# Nanobody substitutions at the interface with a DUF3630 family protein

The target was a DUF3630 family protein from Gammaproteobacteria.

Target sequence: MNRIRNLTGNIHTAANGQKTYDVFYASSGLIPVIGRLLQQQFGFSPQSTPAIGLDEIVIEIEKDGIKLSLGWDIWSGAYVLSFCEEGSQWVAHIAQFLDDEFSKSIYQQYVST

Starting nanobody, numbered sequentially along the chain: QVQLVESGGGSVQAGGSLRLSCAASGSTISDHTMAWFRQAPGKGREGVAVINLYSIYADAVKGRFTISQDNAKNTLYLQMNSLKPEDTAMYYCAAAEPFLDLDKVFNKGSYDYWGQGTQVTVSS

In silico complex, binder last:
Amino acid sequence: MNRIRNLTGNIHTAANGQKTYDVFYASSGLIPVIGRLLQQQFGFSPQSTPAIGLDEIVIEIEKDGIKLSLGWDIWSGAYVLSFCEEGSQWVAHIAQFLDDEFSKSIYQQYVST
Amino acid sequence: QVQLVESGGGSVQAGGSLRLSCAASGSTISDHTMAWFRQAPGKGREGVAVINLYSIYADAVKGRFTISQDNAKNTLYLQMNSLKPEDTAMYYCAAAEPFLDLDKVFNKGSYDYWGQGTQVTVSS
């Protein structure tokens, strides 16, 4: 069943008024995948000690002073969230890149059941 | 075909320190969930520390052990401080392909590649 679905994300405006890219139904293993992809493609790097709980991961990533939140929780799936307008422009670029990347079947294993 | 080779084990008095190394070949370690496991005589193999984008530790070693990677050398490390006799075990490096979910990171069955181990002996 999950073997025929690709991960798909949606970009929308979060409560802080900035853009977020959300991948619903993603499992927590997708977070290091996204982190690695954004580092390789765009140069975002982990900033600080992540907050890790039973039902969530929250990691700040940064490029040239622009900070984004890379996170996962059991309710929302995976997300890349901006805190400012320049970061929201980055989220738009990230969303296009990840939508294309996640069409590959190798990522199907990260669809939550 | 990932190959993992551990080194740095040895004998040390309680309270001492050791640094284990795991040299990897055949794949880039930053593309894996990497871990250290250990097995004391007559006991099961148990998870010690895990690293990918983040690091997680077994409760027994929190604050004493630090897992890290050197991507230029493709090498995983375990810095072990304040060693106790109960840390005596064969220590194994492990890699998973692909990255693991949080609830799988300490599950030895989730890891695809294993080193042969390096012995750590802590005397009182």

All structures and binding changes were predicted computationally, not measured in the laboratory.

## CDR2 and CDR3 around target S27 to R36

Following N52S/L100N, the nanobody was predicted to bind far more weakly. Binder N52 in CDR2 had rested against target P32, while L100 in CDR3 had only grazed target G29. The variant could not be placed reliably, and neither substitution could be blamed individually.

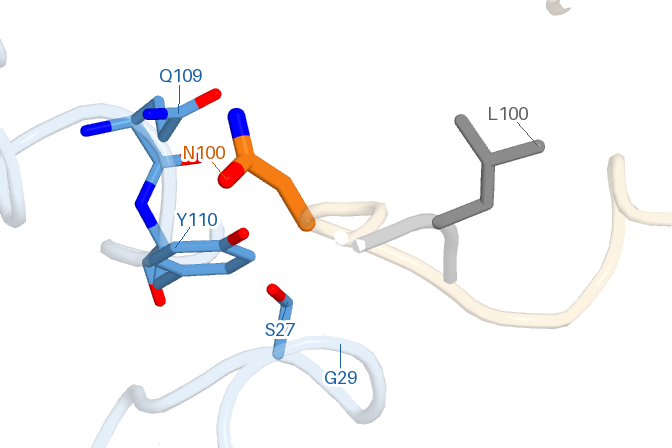
L100N overlaid on the earlier pose near target G29 and Y110, with the old side chain gray, the new one orange and target residues blue. Here and below, any dashes link polar atoms that lie close in one sampled model; some don't hold up in repeat predictions, and the text doesn't count them.

N52D alone seemed to diminish predicted affinity sharply, leaving no dependable binding pose. Aspartate is nearly the same shape as asparagine, so its negative charge may have been poorly tolerated against the nonpolar ring of target P32.

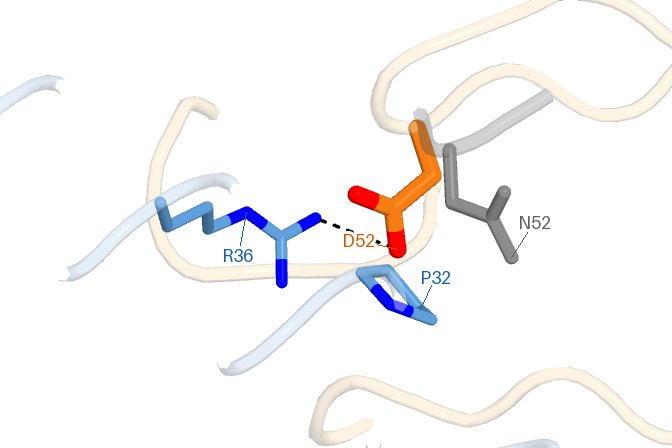
N52D beside target P32 and R36.

Introduced into the parent sequence, still the starting design, D101N produced no net change in modelled binding and was not retained. Both side chains at this CDR3 position hydrogen-bonded to target S27 and the backbone of G29, suggesting that the charge was dispensable.

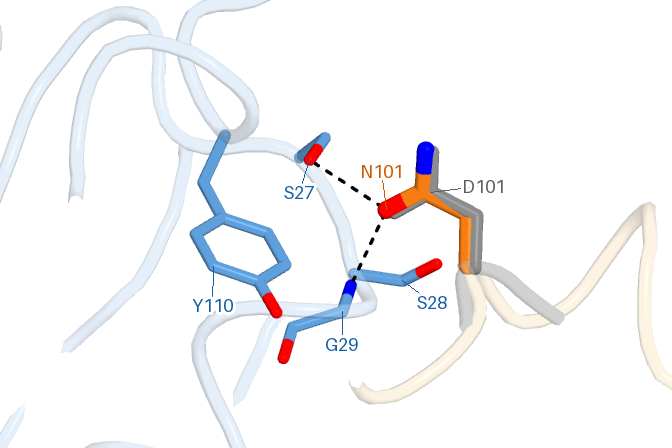
D101N beside target S27, S28 and G29.

The L53Y variant was predicted to bind better and became the parent sequence. This CDR2 residue kept its contacts with target P32, G35, P46 and I59 and exchanged I31 for R36, while binder S30 gained a backbone hydrogen bond to target R36. The broader aromatic ring probably fitted against the target helix better than leucine.

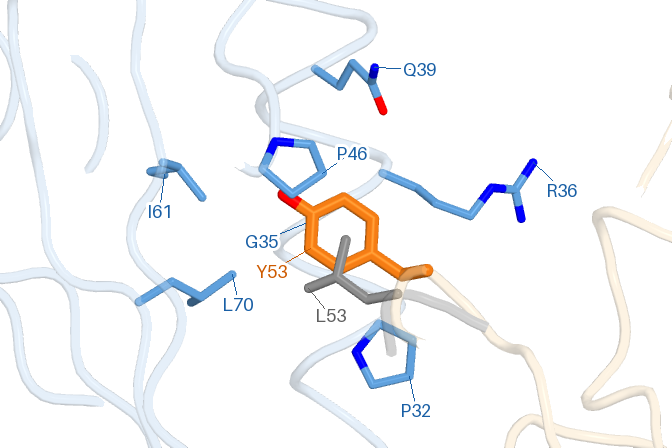
L53Y among target P32, G35, R36 and P46.

Following Y53R/Y54I, modelled binding was far weaker, and no reliable pose emerged. Binder Y53 had lain against the helix, and its neighbour Y54 against target P50, I52, I57 and I59. Removing both rings and introducing a charge near target R36 plausibly disrupted this largely hydrophobic interface.

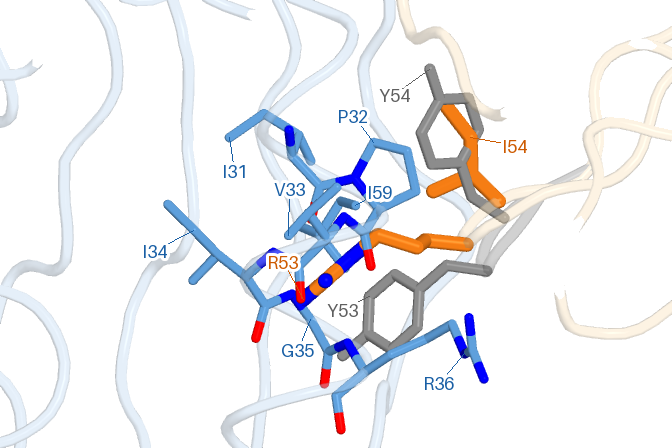
Y53R/Y54I overlaid on the earlier pose near target P32, G35, R36 and I59.

## CDR3 at the target strands and the Q109–Y110 loop

P98L/L102F seemed to enhance predicted affinity, and both substitutions were carried forward. Binder L98 kept the proline's contact with target Q109 but not Y110. Binder F102 preserved the backbone hydrogen bond to target S28 and the packing against I52 and I57, and added packing against S28, D55, E56 and W72. Binder D101 also gained a hydrogen bond to target S28. The ring's wider reach was a likely explanation, although it was not tested alone.

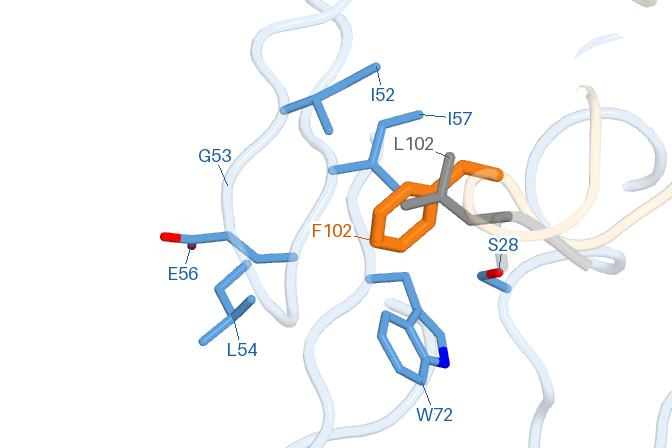
L102F among target S28, I52, E56, I57 and W72.

Introduced into the new parent sequence, L98V/F99Y left computed binding about the same and was set aside. Binder V98 still touched target Q109. Binder Y99 kept the packing against target P32, V33, R36 and Y110 and the backbone hydrogen bond to Y110. Its added hydrogen bond to target R36 brought no evident benefit in this pairing.

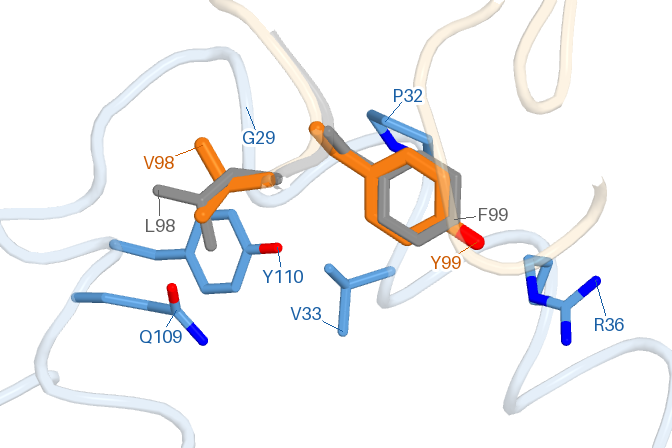
L98V/F99Y near target P32, R36, Q109 and Y110.

## The aromatic contacts and CDR1 at target R36

The D31A/Y54Q variant was predicted to bind far worse. In CDR1, alanine removed the salt bridge from binder D31 to target R36. Binder Q54 kept target P50 and reached P46 and the backbone of S48, but gave up P32, I57 and I59. In CDR3, F99 lost its packing against target Y110, and F102 traded target E56 and W72 for I31 and P32. Lost charge pairing, lost hydrophobic coverage or both could have been responsible.

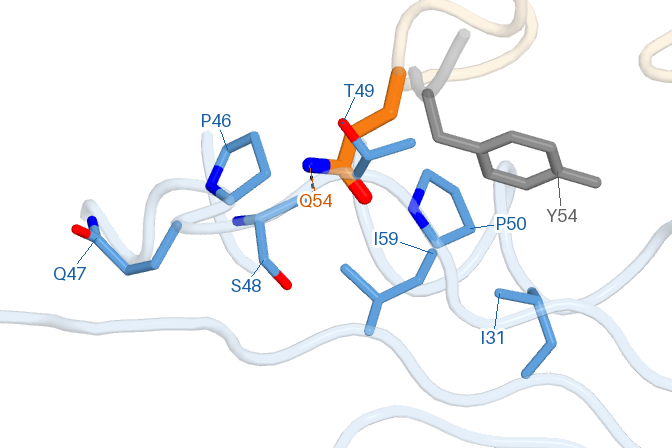
Y54Q near target P46, S48, P50 and I59.

Following N52I/F99V, the nanobody was expected to bind much more weakly. Binder residue 52 still met target P32. Binder V99 touched target G29, P32, V33 and Y110, but lacked the contact with R36 and the backbone hydrogen bond to Y110. A short, branched side chain may have been unable to span this site, though N52I could also have contributed.

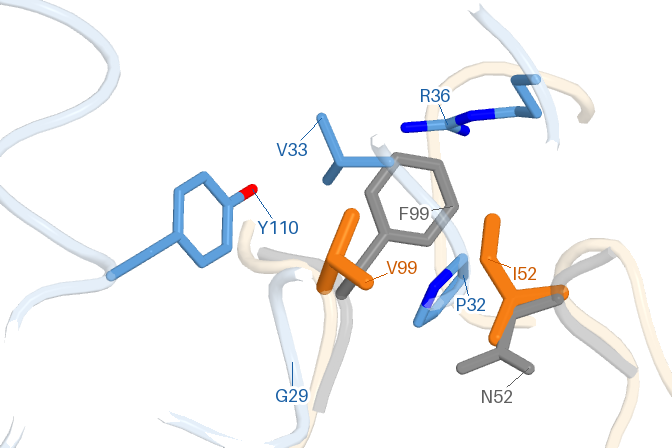
N52I/F99V near target P32, V33, R36 and Y110.

S55Y/F102Q seemed to diminish modelled affinity greatly, and the binder's placement became uncertain. Binder S55 in CDR2 had only brushed target P50, whereas F102 had been seated against target I52, I57 and W72. Polar glutamine probably suited that patch poorly, but the added bulk at binder position 55 was not assessed separately.

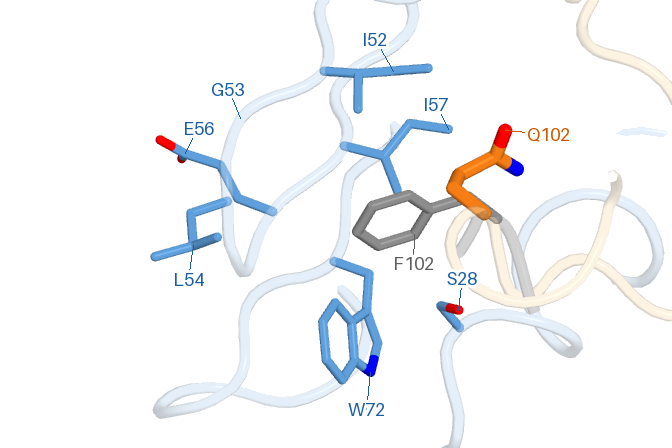
F102Q overlaid on the earlier pose near target I52, I57 and W72.

Introduced into the parent sequence, Y53R/Y54A/I56L produced a large loss in predicted binding, with no trustworthy pose. Both CDR2 rings were removed, and binder I56, which had contacted target I52, was reshaped. The result echoed Y53R/Y54I and was consistent with a role for the aromatic pair.

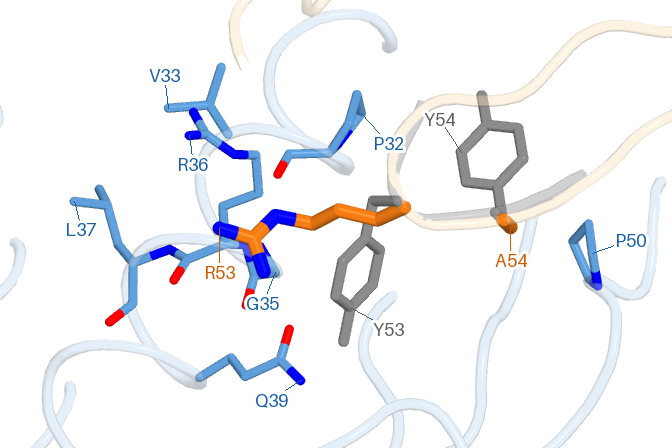
Y53R/Y54A overlaid on the earlier pose near target P32, R36 and P50.

The D31A/F99L variant was computed to bind far worse. The salt bridge to target R36 disappeared again, and binder L99 retained target P32 and R36 but lost V33 and Y110. As with valine, an aliphatic residue apparently replaced the ring incompletely, although its effect could not be separated from that of D31A.

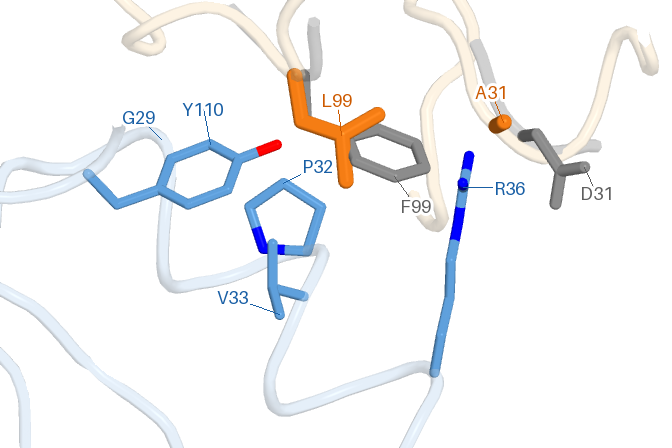
D31A/F99L near target P32, V33, R36 and Y110.

Following S30W/Y54L, predicted binding was weaker. Binder W30 lay against target R36 and Q39 but lacked the serine's backbone hydrogen bond to R36. Binder L54 held target P50 and I59 while losing P32 and I57. Binder D101 also lost a hydrogen bond to target S28, and F102 lost target E56 and W72. The tryptophan's new packing apparently did not offset these losses.

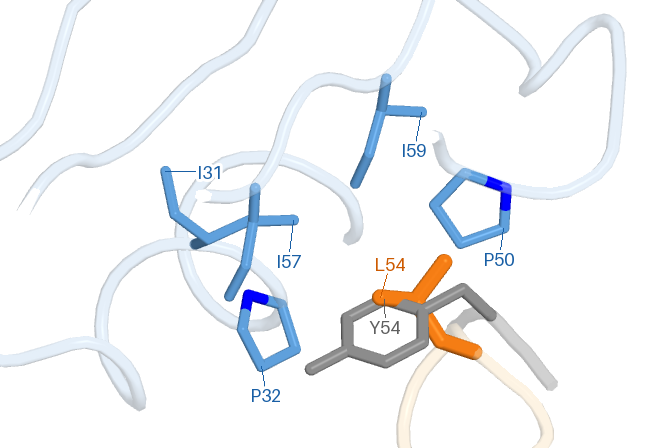
Y54L near target P32, P50, I57 and I59.

Y53L/F99M seemed to reduce computed affinity severely, leaving no credible pose. This round reversed the favourable L53Y and replaced binder F99 with flexible methionine. Both rings had bordered target P32 and R36, so their removal plausibly loosened the hold on the helix.

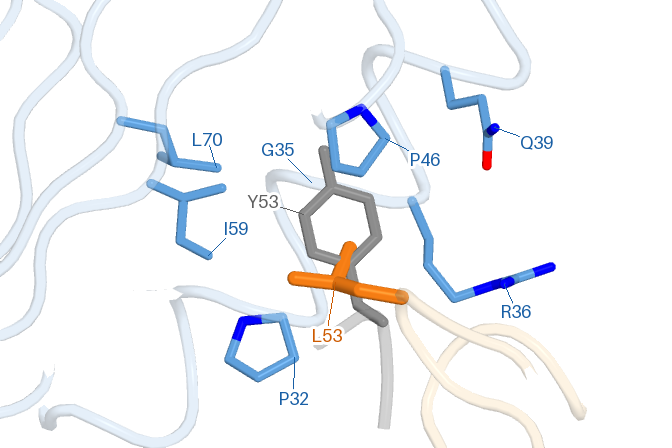
Y53L among target P32, G35, R36 and P46.

Introduced alone into the parent sequence, S30G produced no net change in predicted binding and was not adopted in this round. The hydrogen bond to target R36 persisted through the binder's backbone, which probably explained why the serine side chain was expendable.

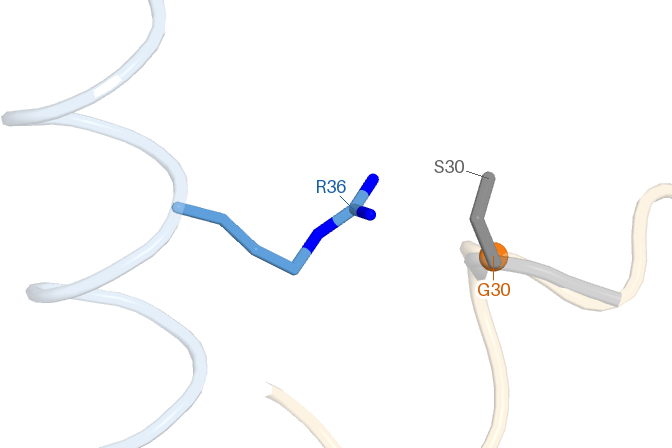
S30G beside target R36.

## The surfaces around binder positions 53 and 102

The S30G/N52S/Y53F variant was predicted to bind better and became the parent sequence. Binder G30 kept the backbone bond to target R36, and S52 still met target P32. Binder F53 lost target R36 but added Q39, I61 and L70, while binder L98 gained target Y110. Removing the hydroxyl may have let the ring settle among more hydrophobic residues, although Y53F was not isolated. The tolerance of S52 here also suggested that the first round's loss involved L100N or the different sequence background.

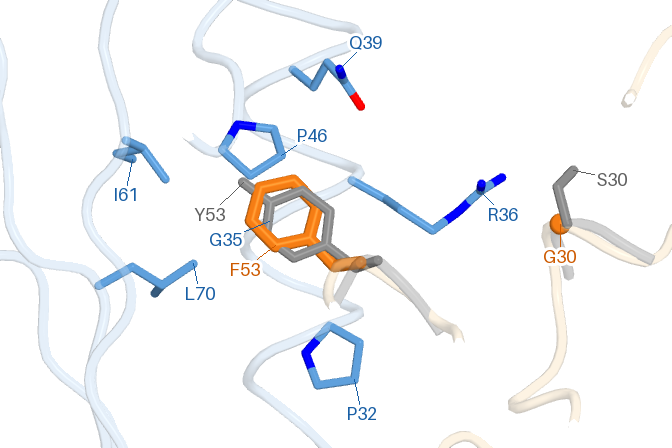
S30G/Y53F near target R36, Q39, I61 and L70.

Following L98N/F102L, modelled binding was weaker, and the parent sequence was kept. Binder N98 hydrogen-bonded to target Q109 but lost Y110. Binder L102 kept its backbone bond to target S28, but its packing shrank to I52 and I57. Binder D101 lost its hydrogen bonds to target S28, while Y54 gained contact with target I52. This again suggested a preference for a ring at binder position 102, though position 98 had also changed.

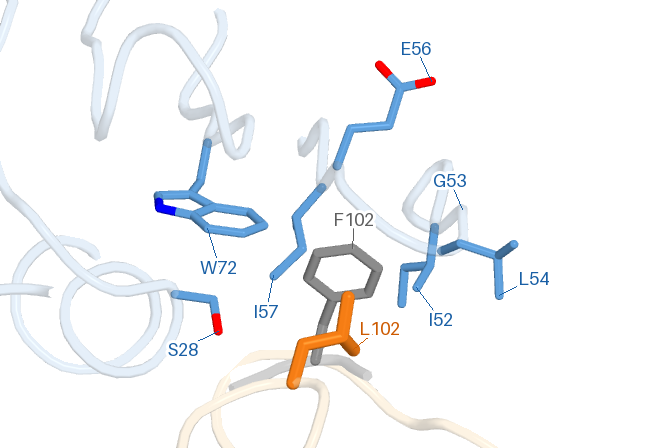
F102L among target S28, I52, I57 and W72.

## The interface as a whole

The best design carried S30G/N52S/L53F/P98L/L102F. It was predicted to bind far better than the starting nanobody, and its interface was modelled with confidence.

Best sequence: QVQLVESGGGSVQAGGSLRLSCAASGSTIGDHTMAWFRQAPGKGREGVAVISFYSIYADAVKGRFTISQDNAKNTLYLQMNSLKPEDTAMYYCAAAELFLDFDKVFNKGSYDYWGQGTQVTVSS

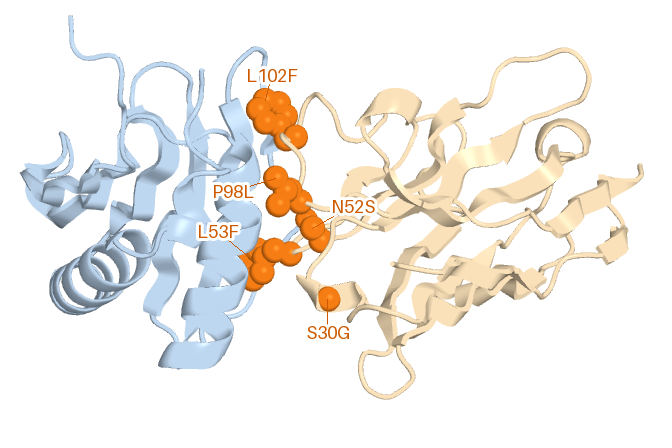
The final complex, with the target pale blue, the binder pale orange and side chains that differ from the start as orange spheres.

The predictions favoured a binder built around aromatic side chains. Binder F53 lay between the target helix and P46, I59, I61 and L70, and Y54 covered target P50, I57 and I59. In CDR3, F99 bridged the helix and target Y110, with tyrosine also tolerated, and F102 reached target I52, I57 and W72. Only at position 53 was the advantage of a ring shown by a single substitution.

Around this core, the favoured designs kept binder D31 paired with target R36, a small residue at position 30 whose backbone bonded to that arginine, and a hydrogen-bonding side chain at 101 facing target S27 to G29. Small, neutral asparagine or serine suited binder position 52, and nonpolar residues at 56 and 98 supplied further packing.

The predictions argued most directly against aspartate at binder position 52. On the evidence of combined substitutions, they also disfavoured removing the D31 salt bridge or replacing the rings at 53, 54, 99 and 102 with aliphatic, polar or charged side chains, and they suggested caution with L100N despite that position's slight contact with the target.